Reshaping a nanobody against a sulfur carrier protein

The starting design is a 118-residue nanobody that rests its three CDR loops and part of its framework on strands and loops of the target, the molybdopterin synthase sulfur carrier subunit from Chloroflexota. All structures and binding effects here are computed, not measured.

Target sequence: MITVTVRFFAGHRDIVGRAEAQYTLTEGTTLGQLWEQLIAEYPRLAGYTGRLLFAVNQQFAQPATVLSDGDEVAFIPPVSGGRSDDV

Starting design: QVQLVESGGGLVQAGGSLRLSCVVSGSVSSIFLMGWYRQAPGKQRELVAAILGGGSTGYVDSVKGRFTISKDNAKKTVYLQMNSLKPEDTADYFCNLIQDEGPENAVWGQGTQVTVSS

In silico complex, binder last:
């Protein structure tokens, strides 16, 4: 088991209701698998899939990145207004 | 309050270069991310490049190898060096700041126009 800290910004913070949380995960869990787990917990996050950046320990990372114990994970949403269309 | 001021946009020929600057002013205690976004007419605003507080940089595929984001923490300034410019890079470029905490943790500048002529 590993423990990671997830930070939430902008619309993600509003959906989850807090700026950060700790998660206990199975060893070998990837960043993308963690994102899928968060969507299962907070279905409103699903709309951001494919429109966000992933970071681990203040470095941009890909969904296939395997997480380690003590990692700091960030899911960085597109900026506010991403659902509002100009036309 | 926190303010962002972009500068350095203008008209440039294809193949040319521009350097955008974004100066942060006001009371900023901790910066998580600074980034450049662009919006072409009729399109959604899209990420171009970002730099995290720890110095890691990220780019969209269409600008990799041509654009470089950098920062000067002492001047609270973020730069976007744009080389080998193409007409499809024409857009309004916006600076963005995300802070670690605070009631206003996402801040935008007013934008600077970049026009690339063929």
């Amino acid at each position: 088991m590993i423990t990671v800290t997830v930070r939430f910004f902008a619309g993600h913070r509003d959906i989850v209701g807090r700026a950060e949380a700790q998660y206990t995960l199975t060893e070998g869990t990837t960043l993308g698998q963690l994102w899928e787990q968060l969507i299962a917990e907070y279905p409103r996050l699903a709309g951001y899939t494919g429109r966000l950046l992933f970071a681990v320990n203040q470095q941009f990372a890909q969904p296939a990145t395997v997480l380690s114990d003590g990692d700091e994970v960030a899911f960085i949403p597109p900026v506010s207004g991403g659902r509002s269309d100009d036309v | 309050q926190v303010q962002l001021v972009e500068s350095g946009g203008g008209l440039v020929q294809a193949g040319g270069s521009l350097r955008l600057s974004c100066v942060v002013s006001g009371s900023v205690s901790s910066i998580f991310l600074m980034g450049w976004y662009r919006q072409a007419p009729g399109k959604q605003r899209e990420l171009v490049a970002a730099i995290l507080g720890g110095g890691s940089t990220g780019y969209v595929d269409s600008v990799k190898g041509r654009f470089t984001i950098s920062k000067d923490n002492a001047k609270k300034t973020v730069y976007l060096q744009m080389n080998s410019l193409k007409p499809e890079d024409t857009a309004d470029y916006f600076c963005n700041l995300i802070q670690d905490e605070g009631p206003e943790n996402a801040v935008w500048g007013q934008g600077t126009q970049v026009t690339v002529s063929s």

Numbering runs sequentially along each chain, not by an antibody scheme, and residues are the binder's unless marked as the target's. F32, L33 and I98 cover a hydrophobic patch formed by target F9, A74 and I76. CDR2 lies along target Q58, Q59 and F60, while D100 pairs with target R7. Each trial mutates the best design so far, called the reference.

1. Problem: The mutations are L to Y at position 33, L to V at 52, G to S at 54 and S to L at 56. L33 touches target I76, and the others line target Q58 to F60. Does this undermine the reference's predicted binding? Solution: Yes, it undermines it. No reliable pose emerges, but leucine cannot replace the hydrogen bond from S56 to the target's F60 backbone, which may contribute.

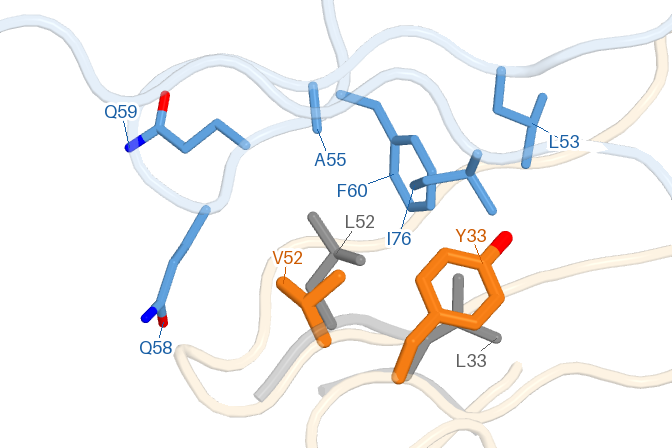
Mutations L to V at position 52 and L to Y at 33, overlaid on the earlier pose, with old side chains gray, new ones orange and target residues, including F60 and I76, blue. The close-ups each come from a single predicted structure, whose polar contacts are dashed; the text counts only contacts that most of the models share.

2. Problem: S56 bonds to the target's F60 backbone, and D100 forms a salt bridge with target R7. Is the predicted effect on affinity of S to V at position 56 and D to N at 100 positive, negative or null? Solution: Negative. The placement is uncertain, though valine's lack of a hydroxyl is a plausible cost.

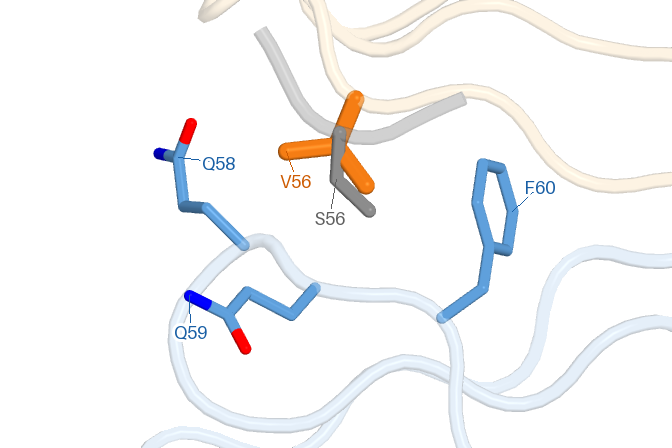
S to V at position 56, beside target Q58, Q59 and F60.

3. Problem: The backbone of G54 bonds to target Q58, and G102 grazes target R13. With G to D at position 54 and G to N at 102, is predicted binding increased, decreased or unchanged? Solution: Decreased. Without a trustworthy pose, contacts cannot explain why.

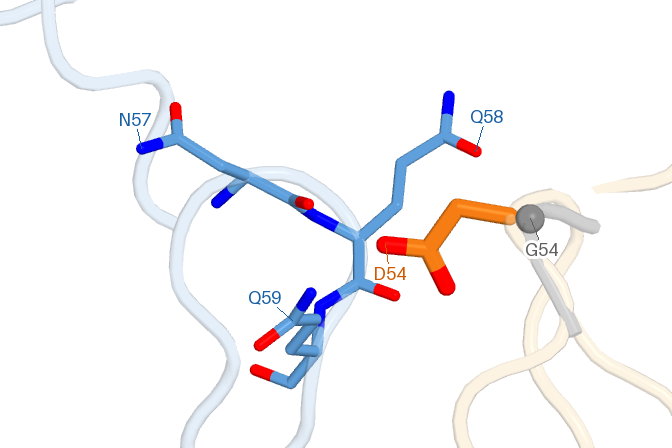
G to D at position 54, overlaid on the earlier pose near target N57, Q58 and Q59.

4. Problem: F32 sits on target F9, A74 and I76, while N105 brushes target F9, A10 and R13. Where does a variant with F to K at position 32 and N to Y at 105 stand in predicted binding? Solution: Behind the reference. Its pose is unresolved, but lysine's charge probably suits the hydrophobic patch poorly.

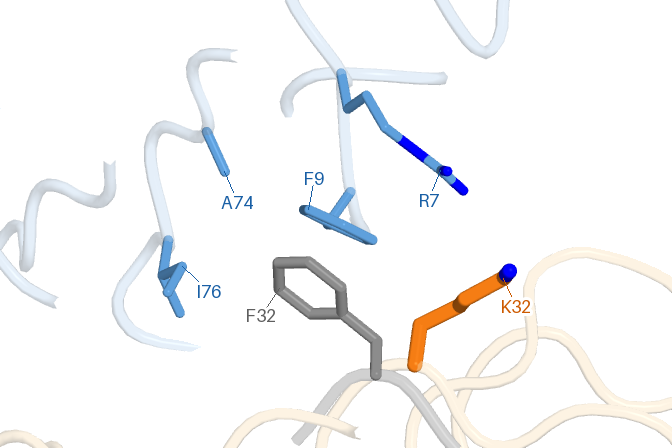
F to K at position 32, with target R7, F9, A74 and I76.

5. Problem: The mutations are F to W at position 32, G to H at 54, S to F at 56 and D to H at 100. The old residues meet the target's hydrophobic patch, Q58, F60 and R7, respectively. What happens to binding? Solution: It is predicted to weaken. No dependable pose is found, and four enlarged side chains leave the cause open.

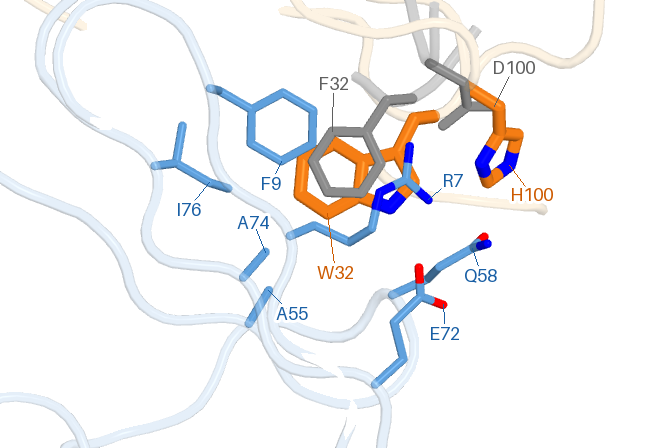
F to W at position 32 and D to H at 100, near target R7, F9 and E72.

6. Problem: F32 and I98 share target F9, while L52 and G54 meet target Q58. How is the favourability of binding affected by F to L at position 32, L to M at 52, G to D at 54 and I to S at 98? Solution: It goes down in the prediction. The geometry is uncertain, but smaller side chains may leave target F9 less covered.

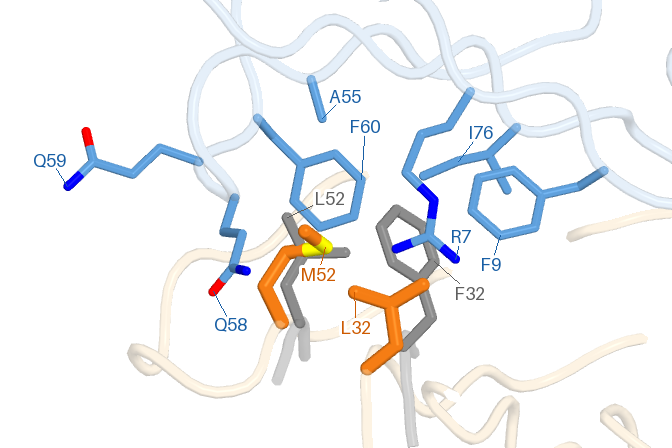
L to M at position 52 and F to L at 32, near target F9, Q58 and F60.

7. Problem: L33 rests on target I76, and N105 skims target F9, A10 and R13. Do L to P at position 33 and N to V at 105 undermine predicted binding? Solution: Yes, they do. No clear pose results, though proline could distort CDR1. The starting design remains the reference.

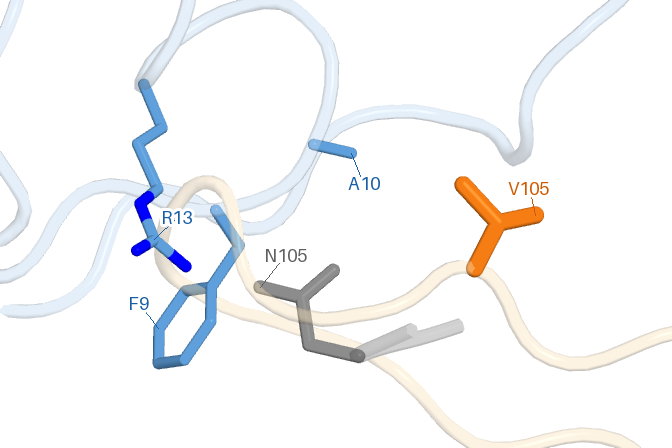
N to V at position 105, overlaid on the earlier pose near target F9, A10 and R13.

8. Problem: G53 grazes target Q58, and I98 contacts target F9. Is the computed effect on affinity of G to R at position 53 and I to L at 98 positive, negative or null? Solution: Positive, and both mutations carry forward. L98 reaches target I76 as well as F9, while R53 still only grazes. F32 trades target I76 for Q58, N105 bonds to the target's F8 backbone, and A106 meets target A10. Leucine's shape may seat CDR3 better, though neither mutation is tested alone.

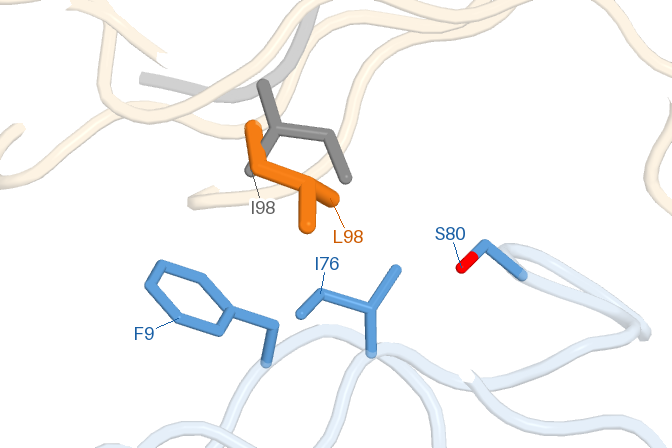
I to L at position 98, with target F9, I76 and S80.

9. Problem: L33 touches target F60 and I76, and L98 touches target F9 and I76. With L to N at position 33 and L to T at 98, is expected binding increased, decreased or unchanged? Solution: Decreased. The pose is unreliable, but polar replacements probably match these greasy side chains less well.

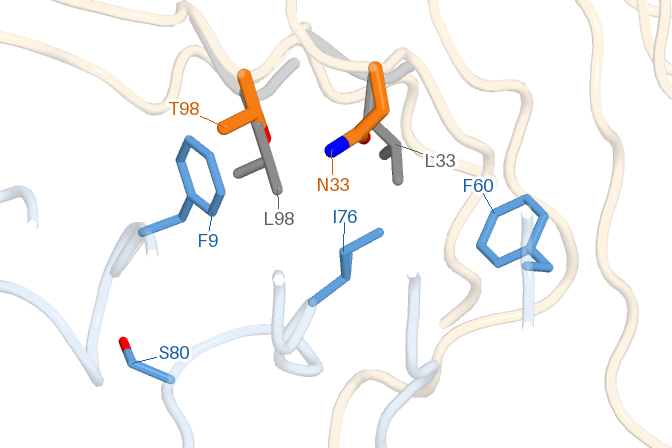
L to T at position 98 and L to N at 33, with target F9, F60 and I76.

10. Problem: The mutations are G to R at position 54, S to D at 56, L to Y at 98 and D to E at 100. The old residues touch target Q58, Q59 and F60 from CDR2, and target F9, I76 and R7 from CDR3. Where does predicted binding stand? Solution: Ahead of the reference, so all four are kept. R54 lies against target Q58 and bonds to it through its backbone. D56 keeps the hydrogen bond to target F60 and adds packing there, while Y98 covers target F9, A10 and P77. E100 still touches target R7 but loses the salt bridge and nears the like-charged target E72. The broader packing may outweigh that cost.

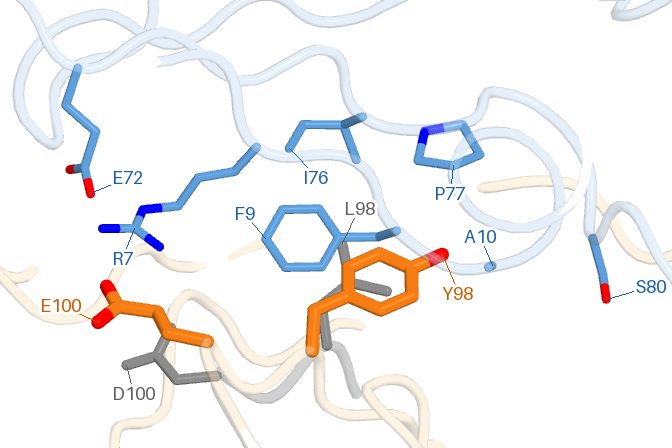
L to Y at position 98 and D to E at 100, near target R7, F9, E72 and P77.

11. Problem: L33 contacts target I76, and L52 nestles against target A55 and Q58 to F60. What do L to W at position 33 and L to I at 52 do to binding? Solution: They greatly weaken predicted binding. No convincing pose remains. Both replacements are hydrophobic, so size or branching is the likelier trouble.

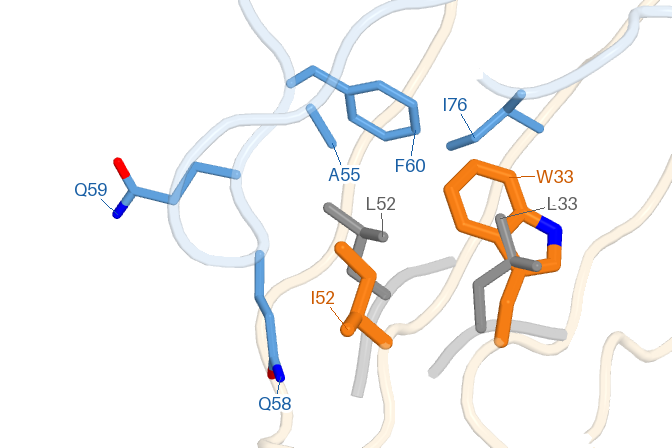
L to I at position 52 and L to W at 33, near target A55, F60 and I76.

12. Problem: F32 contacts target R7, F9, Q58 and A74, and D56 bonds to target F60. How do F to E at position 32 and D to A at 56 affect the computed favourability of binding? Solution: It drops sharply. The placement is doubtful, but losing both an aromatic anchor and a hydrogen-bonding side chain could explain it.

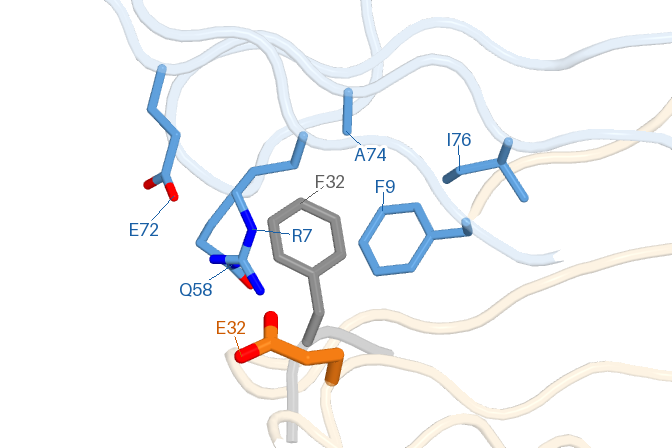
F to E at position 32, near target R7, F9, E72 and A74.

13. Problem: The mutations are R to G at position 53, G to M at 58, Y to I at 98 and A to E at 106. R53 holds target Q58, G58 skims target L53 and F60, Y98 covers target F9, A10 and P77, and A106 touches target A10. Does this undermine predicted binding? Solution: Yes, it does. The pose shifts, with M58 against target L53 and F60 and E106 still on target A10. G53 scarcely reaches target Q58 and I98 keeps only target F9, losses that may outweigh the gains.

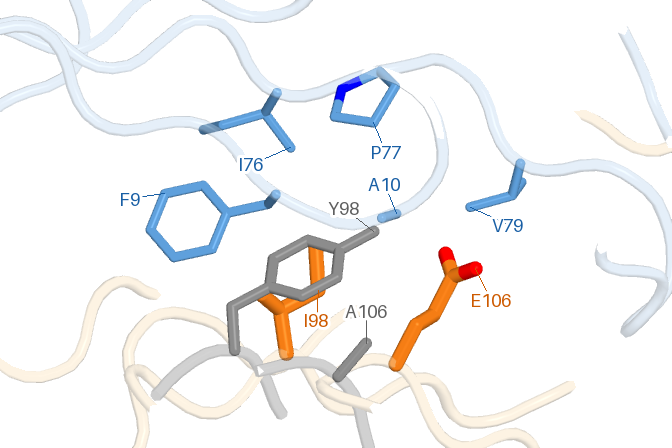
Y to I at position 98 and A to E at 106, near target F9, A10 and P77.

14. Problem: R54 holds target Q58, while N105 bonds to the target's backbone at F8 and A10. Is the predicted effect on affinity of R to G at position 54 and N to G at 105 positive, negative or null? Solution: Strongly negative. The binder shifts, and the glycines only brush the target. Lost packing and hydrogen bonds probably dominate, although E100 gains a salt bridge with target R7.

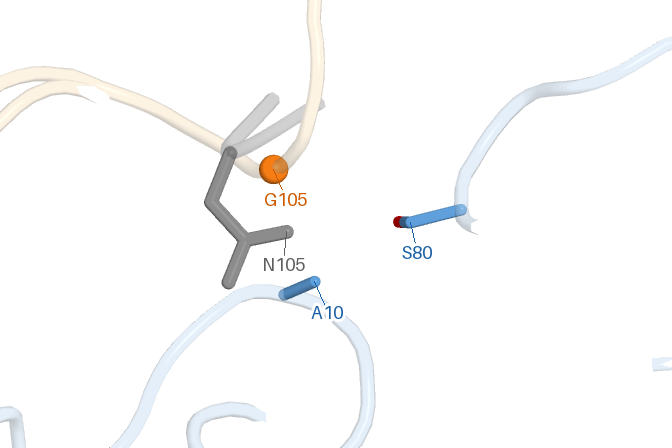
N to G at position 105, with the old binder overlaid on the new pose near target A10 and S80.

15. Problem: D56 and G58 meet target F60, Y98 spans target F9, A10 and P77, and Q99 grazes target F9. With D to S at position 56, G to Y at 58, Y to I at 98 and Q to W at 99, is modelled binding increased, decreased or unchanged? Solution: Decreased. In a shifted pose, S56 keeps the hydrogen bond, Y58 lies on target L53 and F60, I98 touches target F9 and V79, and W99 adds little. These mixed changes single out no cause.

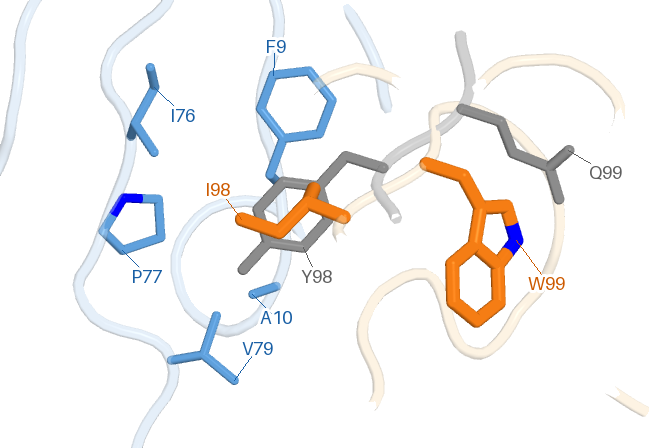
Y to I at position 98 and Q to W at 99, near target F9, P77 and V79.

16. Problem: F32 sits against target R7, F9 and A74, and D56 against target Q59 and F60. Where do F to W at position 32 and D to Y at 56 leave predicted binding? Solution: Far behind the reference. W32 touches more of the target and bonds to its E72, but Y56 loses the bond to target F60, and R54 its bond to target Q58. The larger rings may unseat CDR2.

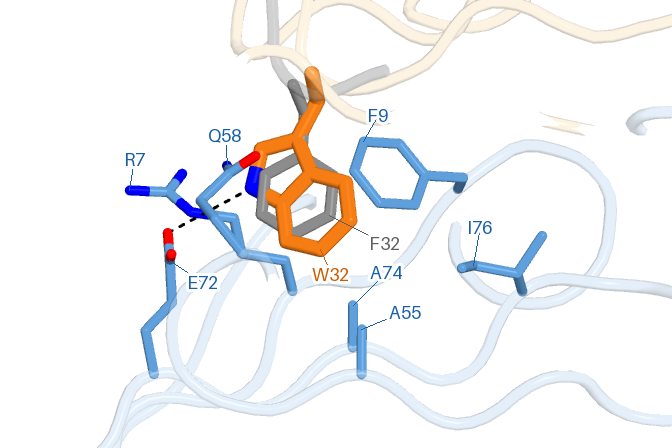
F to W at position 32, near target R7, F9, Q58 and E72.

17. Problem: R54 bonds to target Q58, and Y98 covers target F9, A10 and P77. What do R to K at position 54 and Y to E at 98 do to binding? Solution: They are predicted to weaken it greatly. K54 touches target Q58 without the hydrogen bond. E98 keeps target F9 and pairs with target R13, apparently too little to repay the lost contacts.

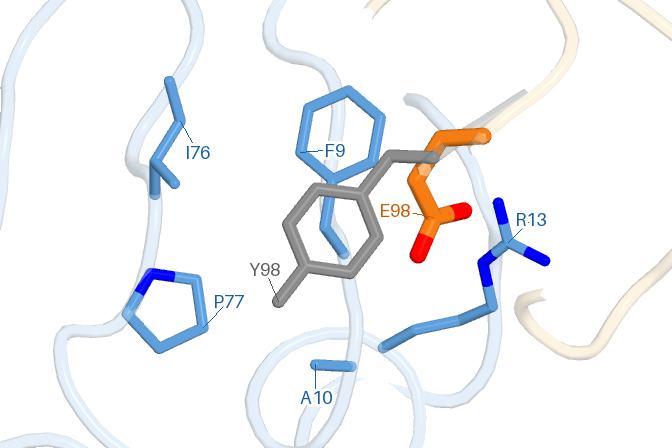
Y to E at position 98, near target F9, A10, R13 and P77.

18. Problem: Q99 skims target F9, and E100 rests on target R7 near E72. How do Q to W at position 99 and E to D at 100 affect the predicted favourability of binding? Solution: It goes down. W99 still hardly touches, and the shorter D100 leaves target R7 while staying near target E72, perhaps keeping the repulsion without the packing. D61 also loses a salt bridge with target R51.

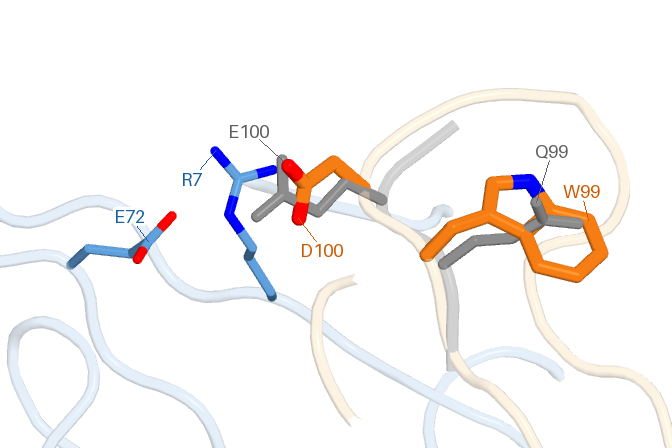
E to D at position 100 and Q to W at 99, with target R7 and E72.

19. Problem: G58 barely reaches target L53 and F60, and Y98 covers target F9, A10 and P77. Do G to K at position 58 and Y to L at 98 undermine the reference's predicted binding? Solution: No, they build on it, and both are kept. K58 lies against target L53 and F60, L98 contacts target F9 and I76, F32 regains target I76, and L33 regains target F60. Fuller hydrophobic packing may be the reason, though the credit cannot be divided.

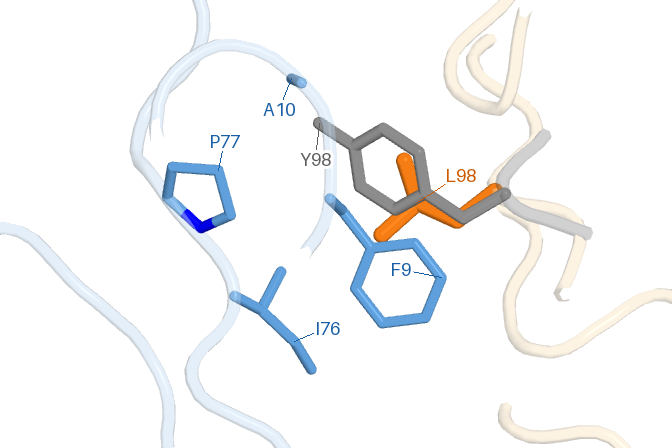
Y to L at position 98, with target F9, A10, I76 and P77.

The best design overall comes from trial 19 and carries the new residues R53, R54, D56, K58, L98 and E100. It is predicted to bind far better than the start, with moderate confidence in its interface.

Final design: QVQLVESGGGLVQAGGSLRLSCVVSGSVSSIFLMGWYRQAPGKQRELVAAILRRGDTKYVDSVKGRFTISKDNAKKTVYLQMNSLKPEDTADYFCNLLQEEGPENAVWGQGTQVTVSS

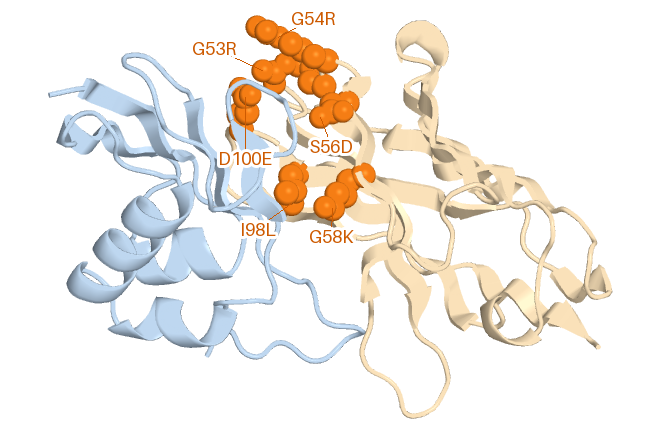
The whole final complex, with the target pale blue, the binder pale orange and side chains that differ from the start as orange spheres.

The predictions favor a hydrophobic core of F32, L33 and L98 over target F9, A74 and I76, with tyrosine also workable at 98. Along target Q58 to F60, they favor L52, arginines at 53 and 54, and a small hydrogen-bonding side chain at 56. K58 covers target L53 and F60, although methionine and tyrosine do so too in variants that fall behind. N105 supplies hydrogen bonds to the target's backbone.

Because mutations always come in groups, these preferences are inferences. The predictions argue against charge or extra bulk at 32, small polar or acidic residues at 98, nonpolar or aromatic residues at 56, and giving up packing and hydrogen bonds for a salt bridge.